# Tuning a nanobody against a Bacillus YopX domain protein

The target was a YopX protein domain-containing protein from Bacillus, and the sequence used may represent one domain of it. The site combined strands bearing hydrophobic and charged side chains with largely polar loops.

Target sequence: MREVEIKFRGKPIEDYGDTKWFYGNAVINYEDKLAYIEAVGQGFVLVEWETIGQFTGFTDSYSNESYEGDIVEYGGWFYIIKWDEEETGFYMHDKNNYEDDHLRMIDISVGEIMDNIYDNQNLIK

Starting nanobody (VHH): QVQLQESGGGLVQPGGSLRLSCAASGSISDAYLVGWYRQPPGKQREWVATIFGSGNIKYADSVKGRFAISRDNAKNTVYLQMNDLKPEDTAVYYCNAVKGDEQSWGQGTQVTVSS

Backbone model:
Amino acid sequence: MREVEIKFRGKPIEDYGDTKWFYGNAVINYEDKLAYIEAVGQGFVLVEWETIGQFTGFTDSYSNESYEGDIVEYGGWFYIIKWDEEETGFYMHDKNNYEDDHLRMIDISVGEIMDNIYDNQNLIK
Amino acid sequence: QVQLQESGGGLVQPGGSLRLSCAASGSISDAYLVGWYRQPPGKQREWVATIFGSGNIKYADSVKGRFAISRDNAKNTVYLQMNDLKPEDTAVYYCNAVKGDEQSWGQGTQVTVSS
Repeated sequence: MREVEIKFRGKPIEDYGDTKWFYGNAVINYEDKLAYIEAVGQGFVLVEWETIGQFTGFTDSYSNESYEGDIVEYGGWFYIIKWDEEETGFYMHDKNNYEDDHLRMIDISVGEIMDNIYDNQNLIK
Repeated sequence: QVQLQESGGGLVQPGGSLRLSCAASGSISDAYLVGWYRQPPGKQREWVATIFGSGNIKYADSVKGRFAISRDNAKNTVYLQMNDLKPEDTAVYYCNAVKGDEQSWGQGTQVTVSS
């Protein structure tokens, strides 16, 4: 088994009060676009398909675990954690159109997770 | 792609205040982040403040306590309230929004703090 823990997160479709994210094993049905997180004490929780994200294996400067879709501050710039299909790994994506300013995940160790692309207080789903 | 237009820049004395507006041509309510950058004369563009989709806000150290970012989704507008302005705040101020696979920049508004 790899040293890096294999785990996922997802936002529940149903209301679980103050719990906005579940973390654990993922069970995914691609044909029906159904996704579950197996969470301690809750069993399988149906989550929003688009919000399923993998733990990257890296933590930020505050020891917070980073996941696919997180928004990271580094040096006054903001990066989105994405999967690189060609390099087959996670990286910090810079949306700047001028140059390839992407960062490696190791650079998150001096960065800060600020948000993610899924949490939005201004949207009603 | 959303188009952004800054306004509210101008000439102000040290210690004065200005409010910048960034008007969007479409909805920014689902943007991942919206923020302000500035480019001082002869220098590279630098980050000022950002408001995220979750409502989290972060400021550059140089403006903490003096500047306040906010947004009004009904007006598709982001604001930067700038108080206690200093000569080193002189710059062209740009707003930026990141949404989906796109980012947008405005064309900038000049702020000049004369000493």

Residues are numbered sequentially along each chain, without an antibody numbering scheme. The target's strands presented Ile71, Trp77, Phe78, Ile80, Met114 and Asp115, while its loops supplied Lys95, Asn96 and much of the stretch from Ile117 to Leu123.

Every structure and binding effect described here was predicted by computation, not measured. Each step made a change to the parent sequence, meaning the best design up to that point.

## 1. Y32N

Y32N, in CDR1, scored below the parent sequence. The binder's Tyr32 had rested against target Ile80 and Ile117, whereas the variant could not be placed reliably. A short, polar amide was probably a poor substitute for a ring on these hydrophobic side chains.

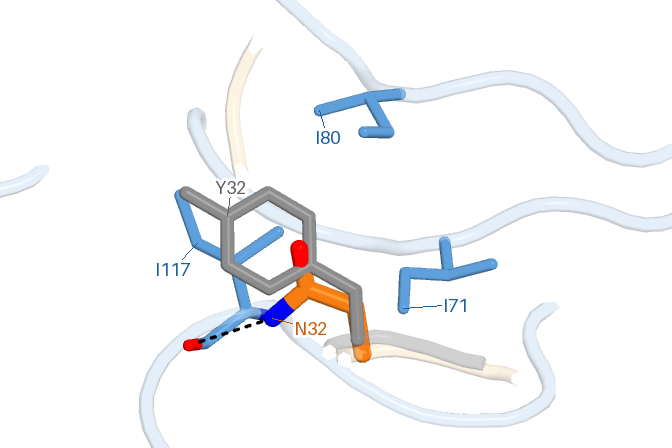
Y32N, with the old side chain in gray, the new one in orange, and target Ile71, Ile80 and Ile117 in blue. The close-ups each come from a single predicted structure, whose polar contacts are dashed; only those that persist from model to model count as bonds in the text.

## 2. K58Y

K58Y, in CDR2, was predicted to boost binding and was carried forward. Lysine had formed salt bridges with target Glu73 and Glu112 and touched Met114. Tyrosine gave up the salt bridges, stayed against Met114 and hydrogen-bonded to its backbone.

Nearby, binder Asn56 switched its hydrogen bond from that backbone to target Asp115, and binder Ser54 lost its backbone bond to Asp115. A ring lying against methionine may have been worth more than charge pairs, which compete with water.

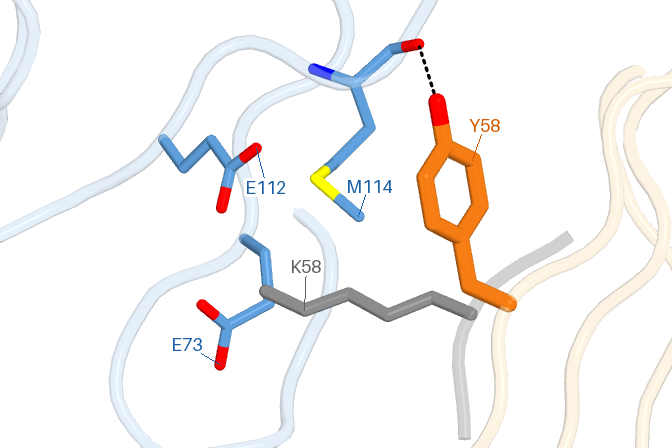
K58Y beside target Glu73, Glu112 and Met114.

## 3. E102V

The predicted effect of E102V, in CDR3, was neutral, so the parent sequence stayed. Glutamate had only grazed target Lys95, and valine made no lasting contact, suggesting that this side chain contributed little.

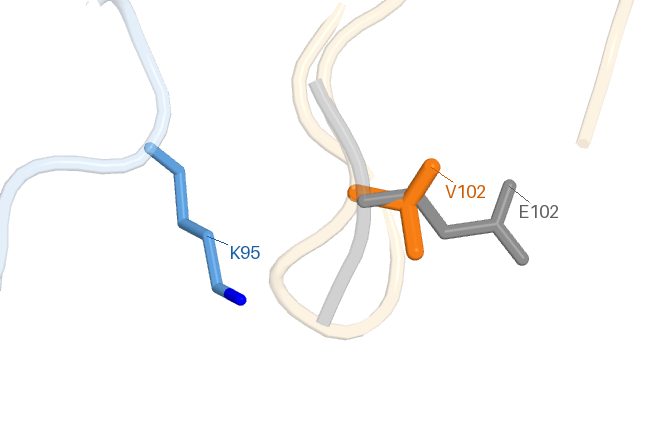
E102V near target Lys95.

## 4. N56D

N56D, in CDR2, was expected to hurt binding greatly. The binder's Asn56 had hydrogen-bonded to target Asp115, and no dependable binding arrangement emerged with aspartate. The likely problem was replacing a hydrogen-bond donor with a negative charge beside another carboxylate.

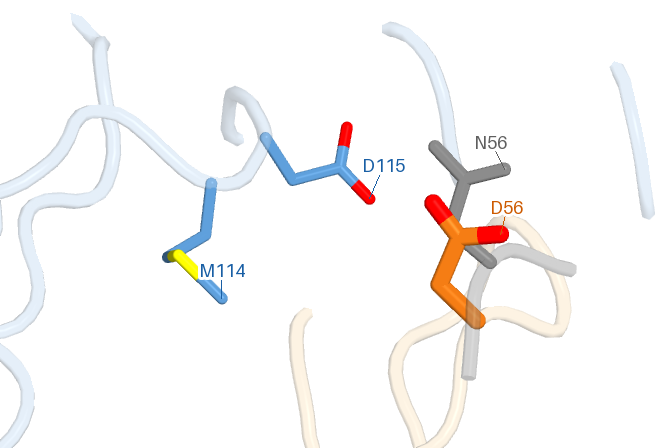
N56D with target Met114 and Asp115.

## 5. F52L

F52L, also in CDR2, scored far below the parent sequence. The phenylalanine ring had spanned target Ile71, Phe78, Met114 and Asp115, and with leucine the binder's placement became uncertain. Leucine is hydrophobic too, so the ring's breadth and flatness probably mattered.

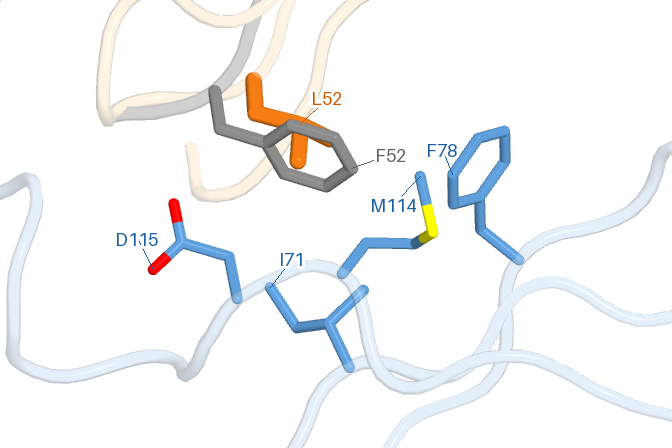
F52L among target Ile71, Phe78, Met114 and Asp115.

## 6. T50S

The predicted effect of T50S, in CDR2, was strongly negative. Threonine had leaned on target Phe78, but the serine variant yielded no trustworthy complex. Serine lacks only a methyl group, which may have filled a small space against that ring.

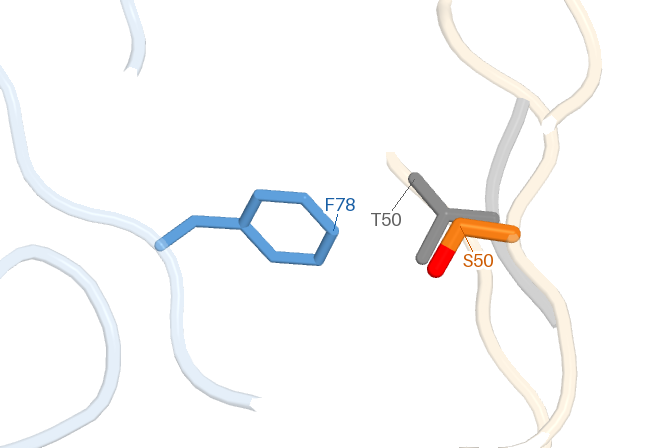
T50S next to target Phe78.

## 7. Y32N

Tried again with binder Tyr58 in place, Y32N scored far below the parent sequence. It again removed the ring that covered target Ile80 and Ile117 and left the complex uncertain. The earlier gain in CDR2 apparently could not compensate.

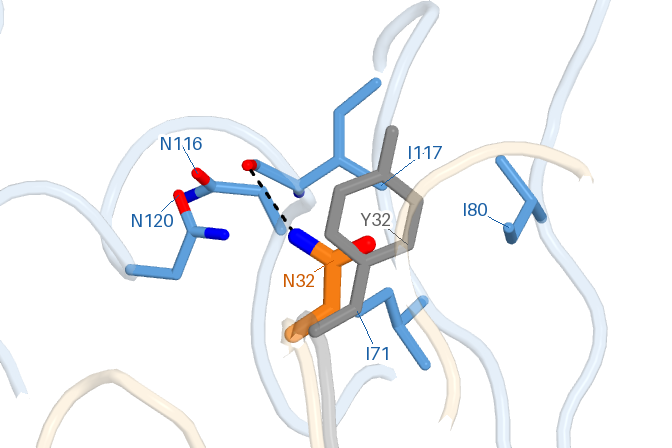
Y32N with target Ile71, Ile80, Asn116, Ile117 and Asn120.

## 8. G53N

G53N, in CDR2, was predicted to diminish binding sharply. The backbone of binder Gly53 had hydrogen-bonded to that of target Gln121, and the variant found no convincing fit. Such a close approach between backbones may leave no room for a side chain.

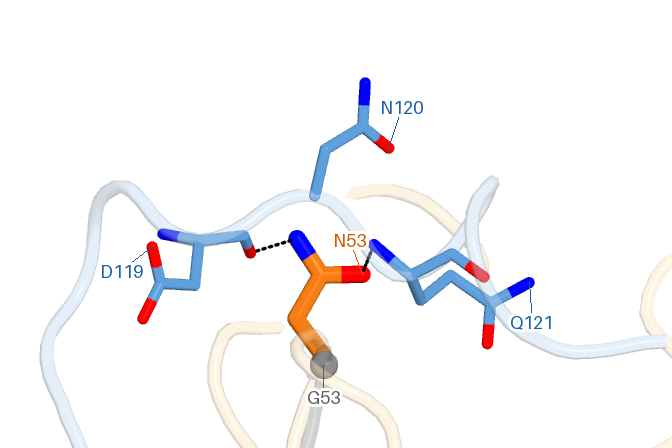
G53N beside target Asp119, Asn120 and Gln121.

## 9. G53S

G53S was expected to hurt badly. With serine replacing the glycine that bonded to target Gln121, the binder could not be positioned with confidence. Even a small side chain seemed too much, through either crowding or the loss of backbone angles that glycine readily adopts.

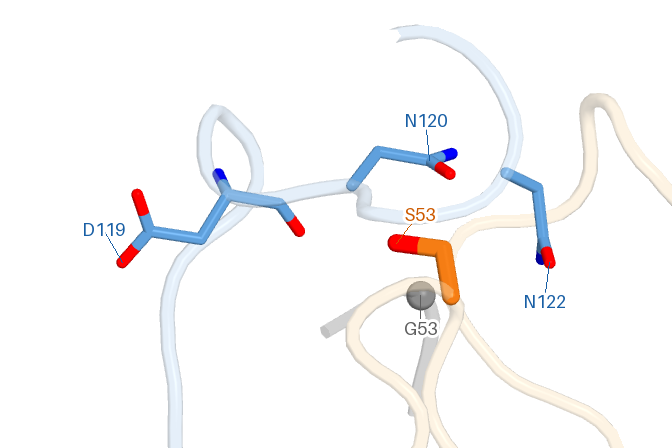
The G53S variant laid onto the earlier design's pose, with target Asp119, Asn120 and Asn122.

## 10. Y32L

Back in CDR1, Y32L had a strongly negative predicted effect. Leucine might seem a natural partner for target Ile80 and Ile117, yet it gave no reliable complex. It may have lacked tyrosine's reach or had an unsuitable branched shape.

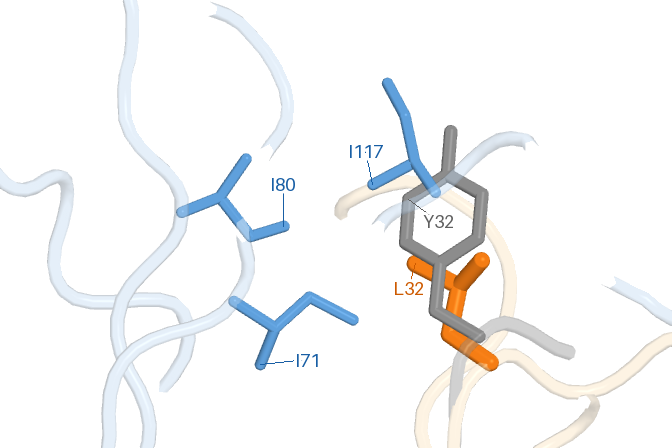
Y32L near target Ile71, Ile80 and Ile117.

## 11. G53P

G53P scored far below the parent sequence. Glycine had allowed a backbone bond to target Gln121, while proline left the binding geometry unresolved. Proline adds bulk, restricts the backbone and has no amide hydrogen, any of which could have disrupted this part of CDR2.

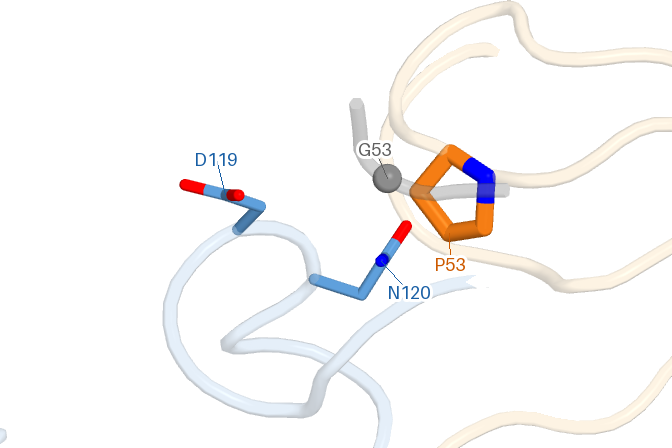
G53P with target Asp119 and Asn120.

## 12. L33Y

L33Y, in CDR1, was expected to help and joined the parent sequence. Leucine had contacted only target Phe78. Tyrosine kept that contact, reached target Ile71 and Asn96, and hydrogen-bonded to the latter.

The binder's own Asn96 also gained a hydrogen bond to target Asn96, and binder Gln103 settled against the same residue. A ring with a polar tip plausibly suited this boundary between hydrophobic strands and a polar loop.

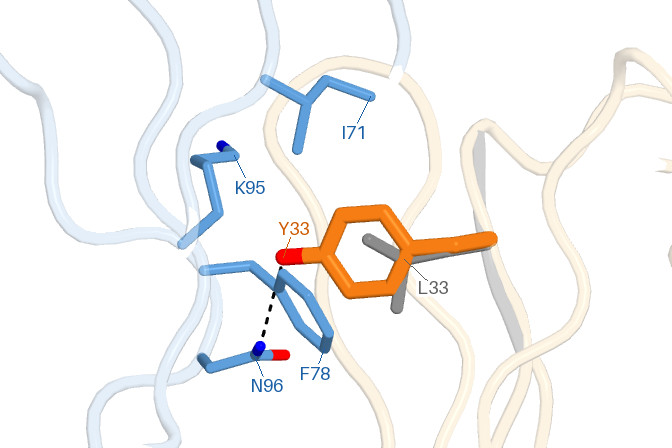
L33Y among target Ile71, Phe78, Lys95 and Asn96.

## 13. D30N

D30N, in CDR1, was predicted to diminish binding severely. Aspartate had only brushed target Asn120 and Leu123, yet the variant had no well-defined placement. These light contacts did not explain the loss.

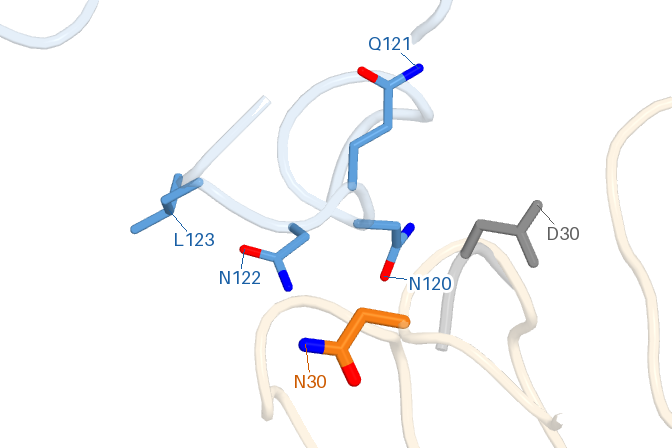
D30N beside target Asn120, Gln121, Asn122 and Leu123.

## 14. Y33R

The predicted effect of Y33R was large and negative. Arginine formed a salt bridge with target Asp94 but abandoned tyrosine's contacts with Ile71, Phe78 and Asn96. The bond between binder Asn96 and target Asn96 also vanished, as did binder Gln103's packing against target Lys95. The new charge pair apparently could not repay the lost packing.

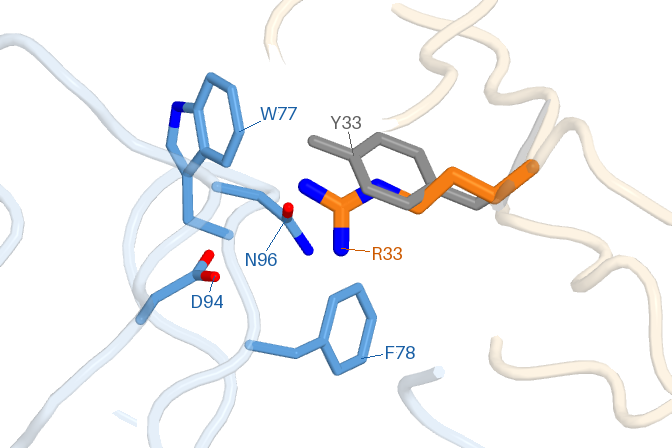
Y33R, with the old binder laid onto the new pose, near target Trp77, Phe78, Asp94 and Asn96.

## 15. G55Q

G55Q, in CDR2, scored far below the parent sequence. Glycine had made only glancing contact with target Gln121, and the variant's position was uncertain. The contacts offered little explanation, though the loop may have needed glycine to turn.

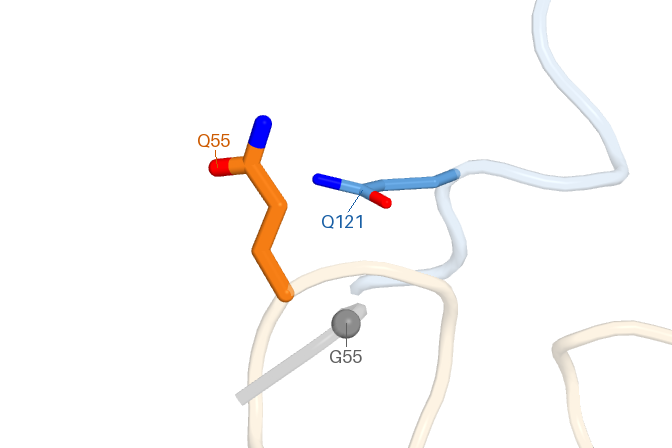
The G55Q variant laid onto the earlier design's pose, with target Gln121.

## 16. S29N

S29N, in CDR1, was predicted to boost binding and was kept. Asparagine preserved the backbone hydrogen bond to target Asn120 and added packing against target Asn122, as did the binder's framework residue Asn73. Binder Tyr33 lost its hydrogen bond to target Asn96, but the closer fit around Asn122 may have outweighed that.

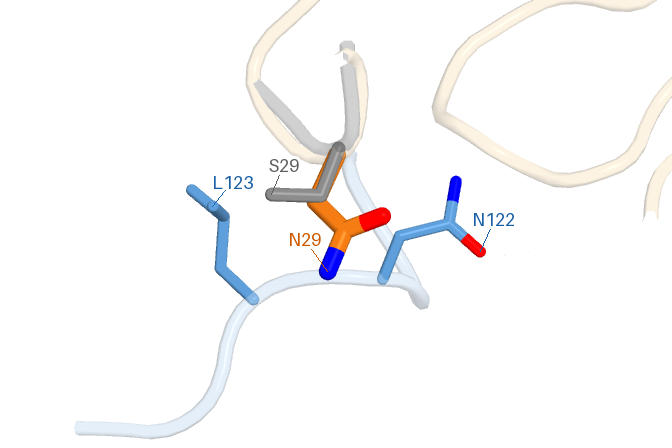
S29N next to target Asn122 and Leu123.

## 17. Y32M

Y32M was expected to hurt and was not adopted. Methionine still lay against target Ile80 and Ile117, but binder Asn56 lost its hydrogen bond to target Asp115. A flexible chain perhaps reached the patch where leucine and asparagine could not, while bracing the interface less well than a ring.

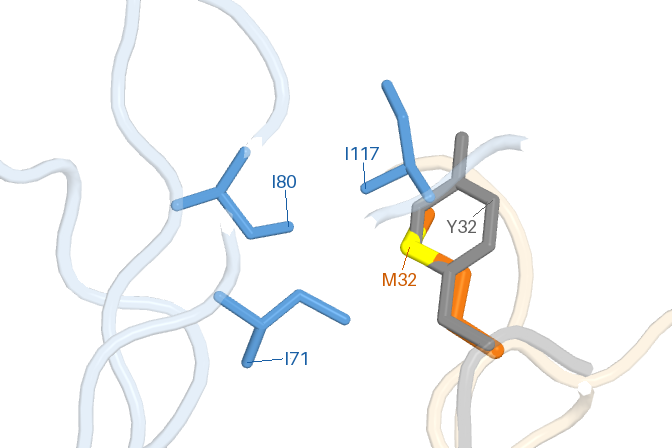
Y32M with target Ile71, Ile80 and Ile117.

## What the target wants from a binder

The best design carried S29N/L33Y/K58Y. It scored far above the starting nanobody, and its interface was predicted with confidence.

Final sequence: QVQLQESGGGLVQPGGSLRLSCAASGSINDAYYVGWYRQPPGKQREWVATIFGSGNIYYADSVKGRFAISRDNAKNTVYLQMNDLKPEDTAVYYCNAVKGDEQSWGQGTQVTVSS

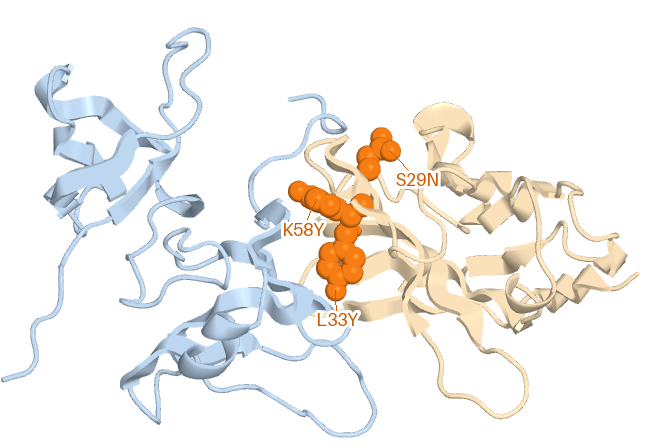
The final complex, with the target in pale blue, the binder in pale orange and the S29N/L33Y/K58Y side chains as orange spheres.

The predictions favored aromatic side chains over the target's hydrophobic surface. Binder Tyr32 covered target Ile80 and Ile117, binder Tyr33 and Phe52 shared target Ile71 and Phe78, and binder Tyr58 lay against target Met114. The binder's Thr50 filled in beside Phe78, while its framework residues Tyr37, Trp47 and Trp105, which were never varied, met the target from Gly76 to Phe78.

Around that core, the models favored neutral polar residues on the binder: Asn56 as a donor to target Asp115, and Asn29 against target Asn122. Glycine was preferred at binder positions 53 and 55. In CDR3, Asp101 formed salt bridges with target Lys82 and Lys95, though its importance went untested, and position 102 accepted valine.

The predictions argued against replacing the rings at binder positions 32, 33 and 52, giving those CDR2 glycines side chains, or placing a negative charge beside target Asp115. Even the conservative changes T50S and D30N were expected to weaken binding greatly, so the models favored keeping threonine and aspartate there.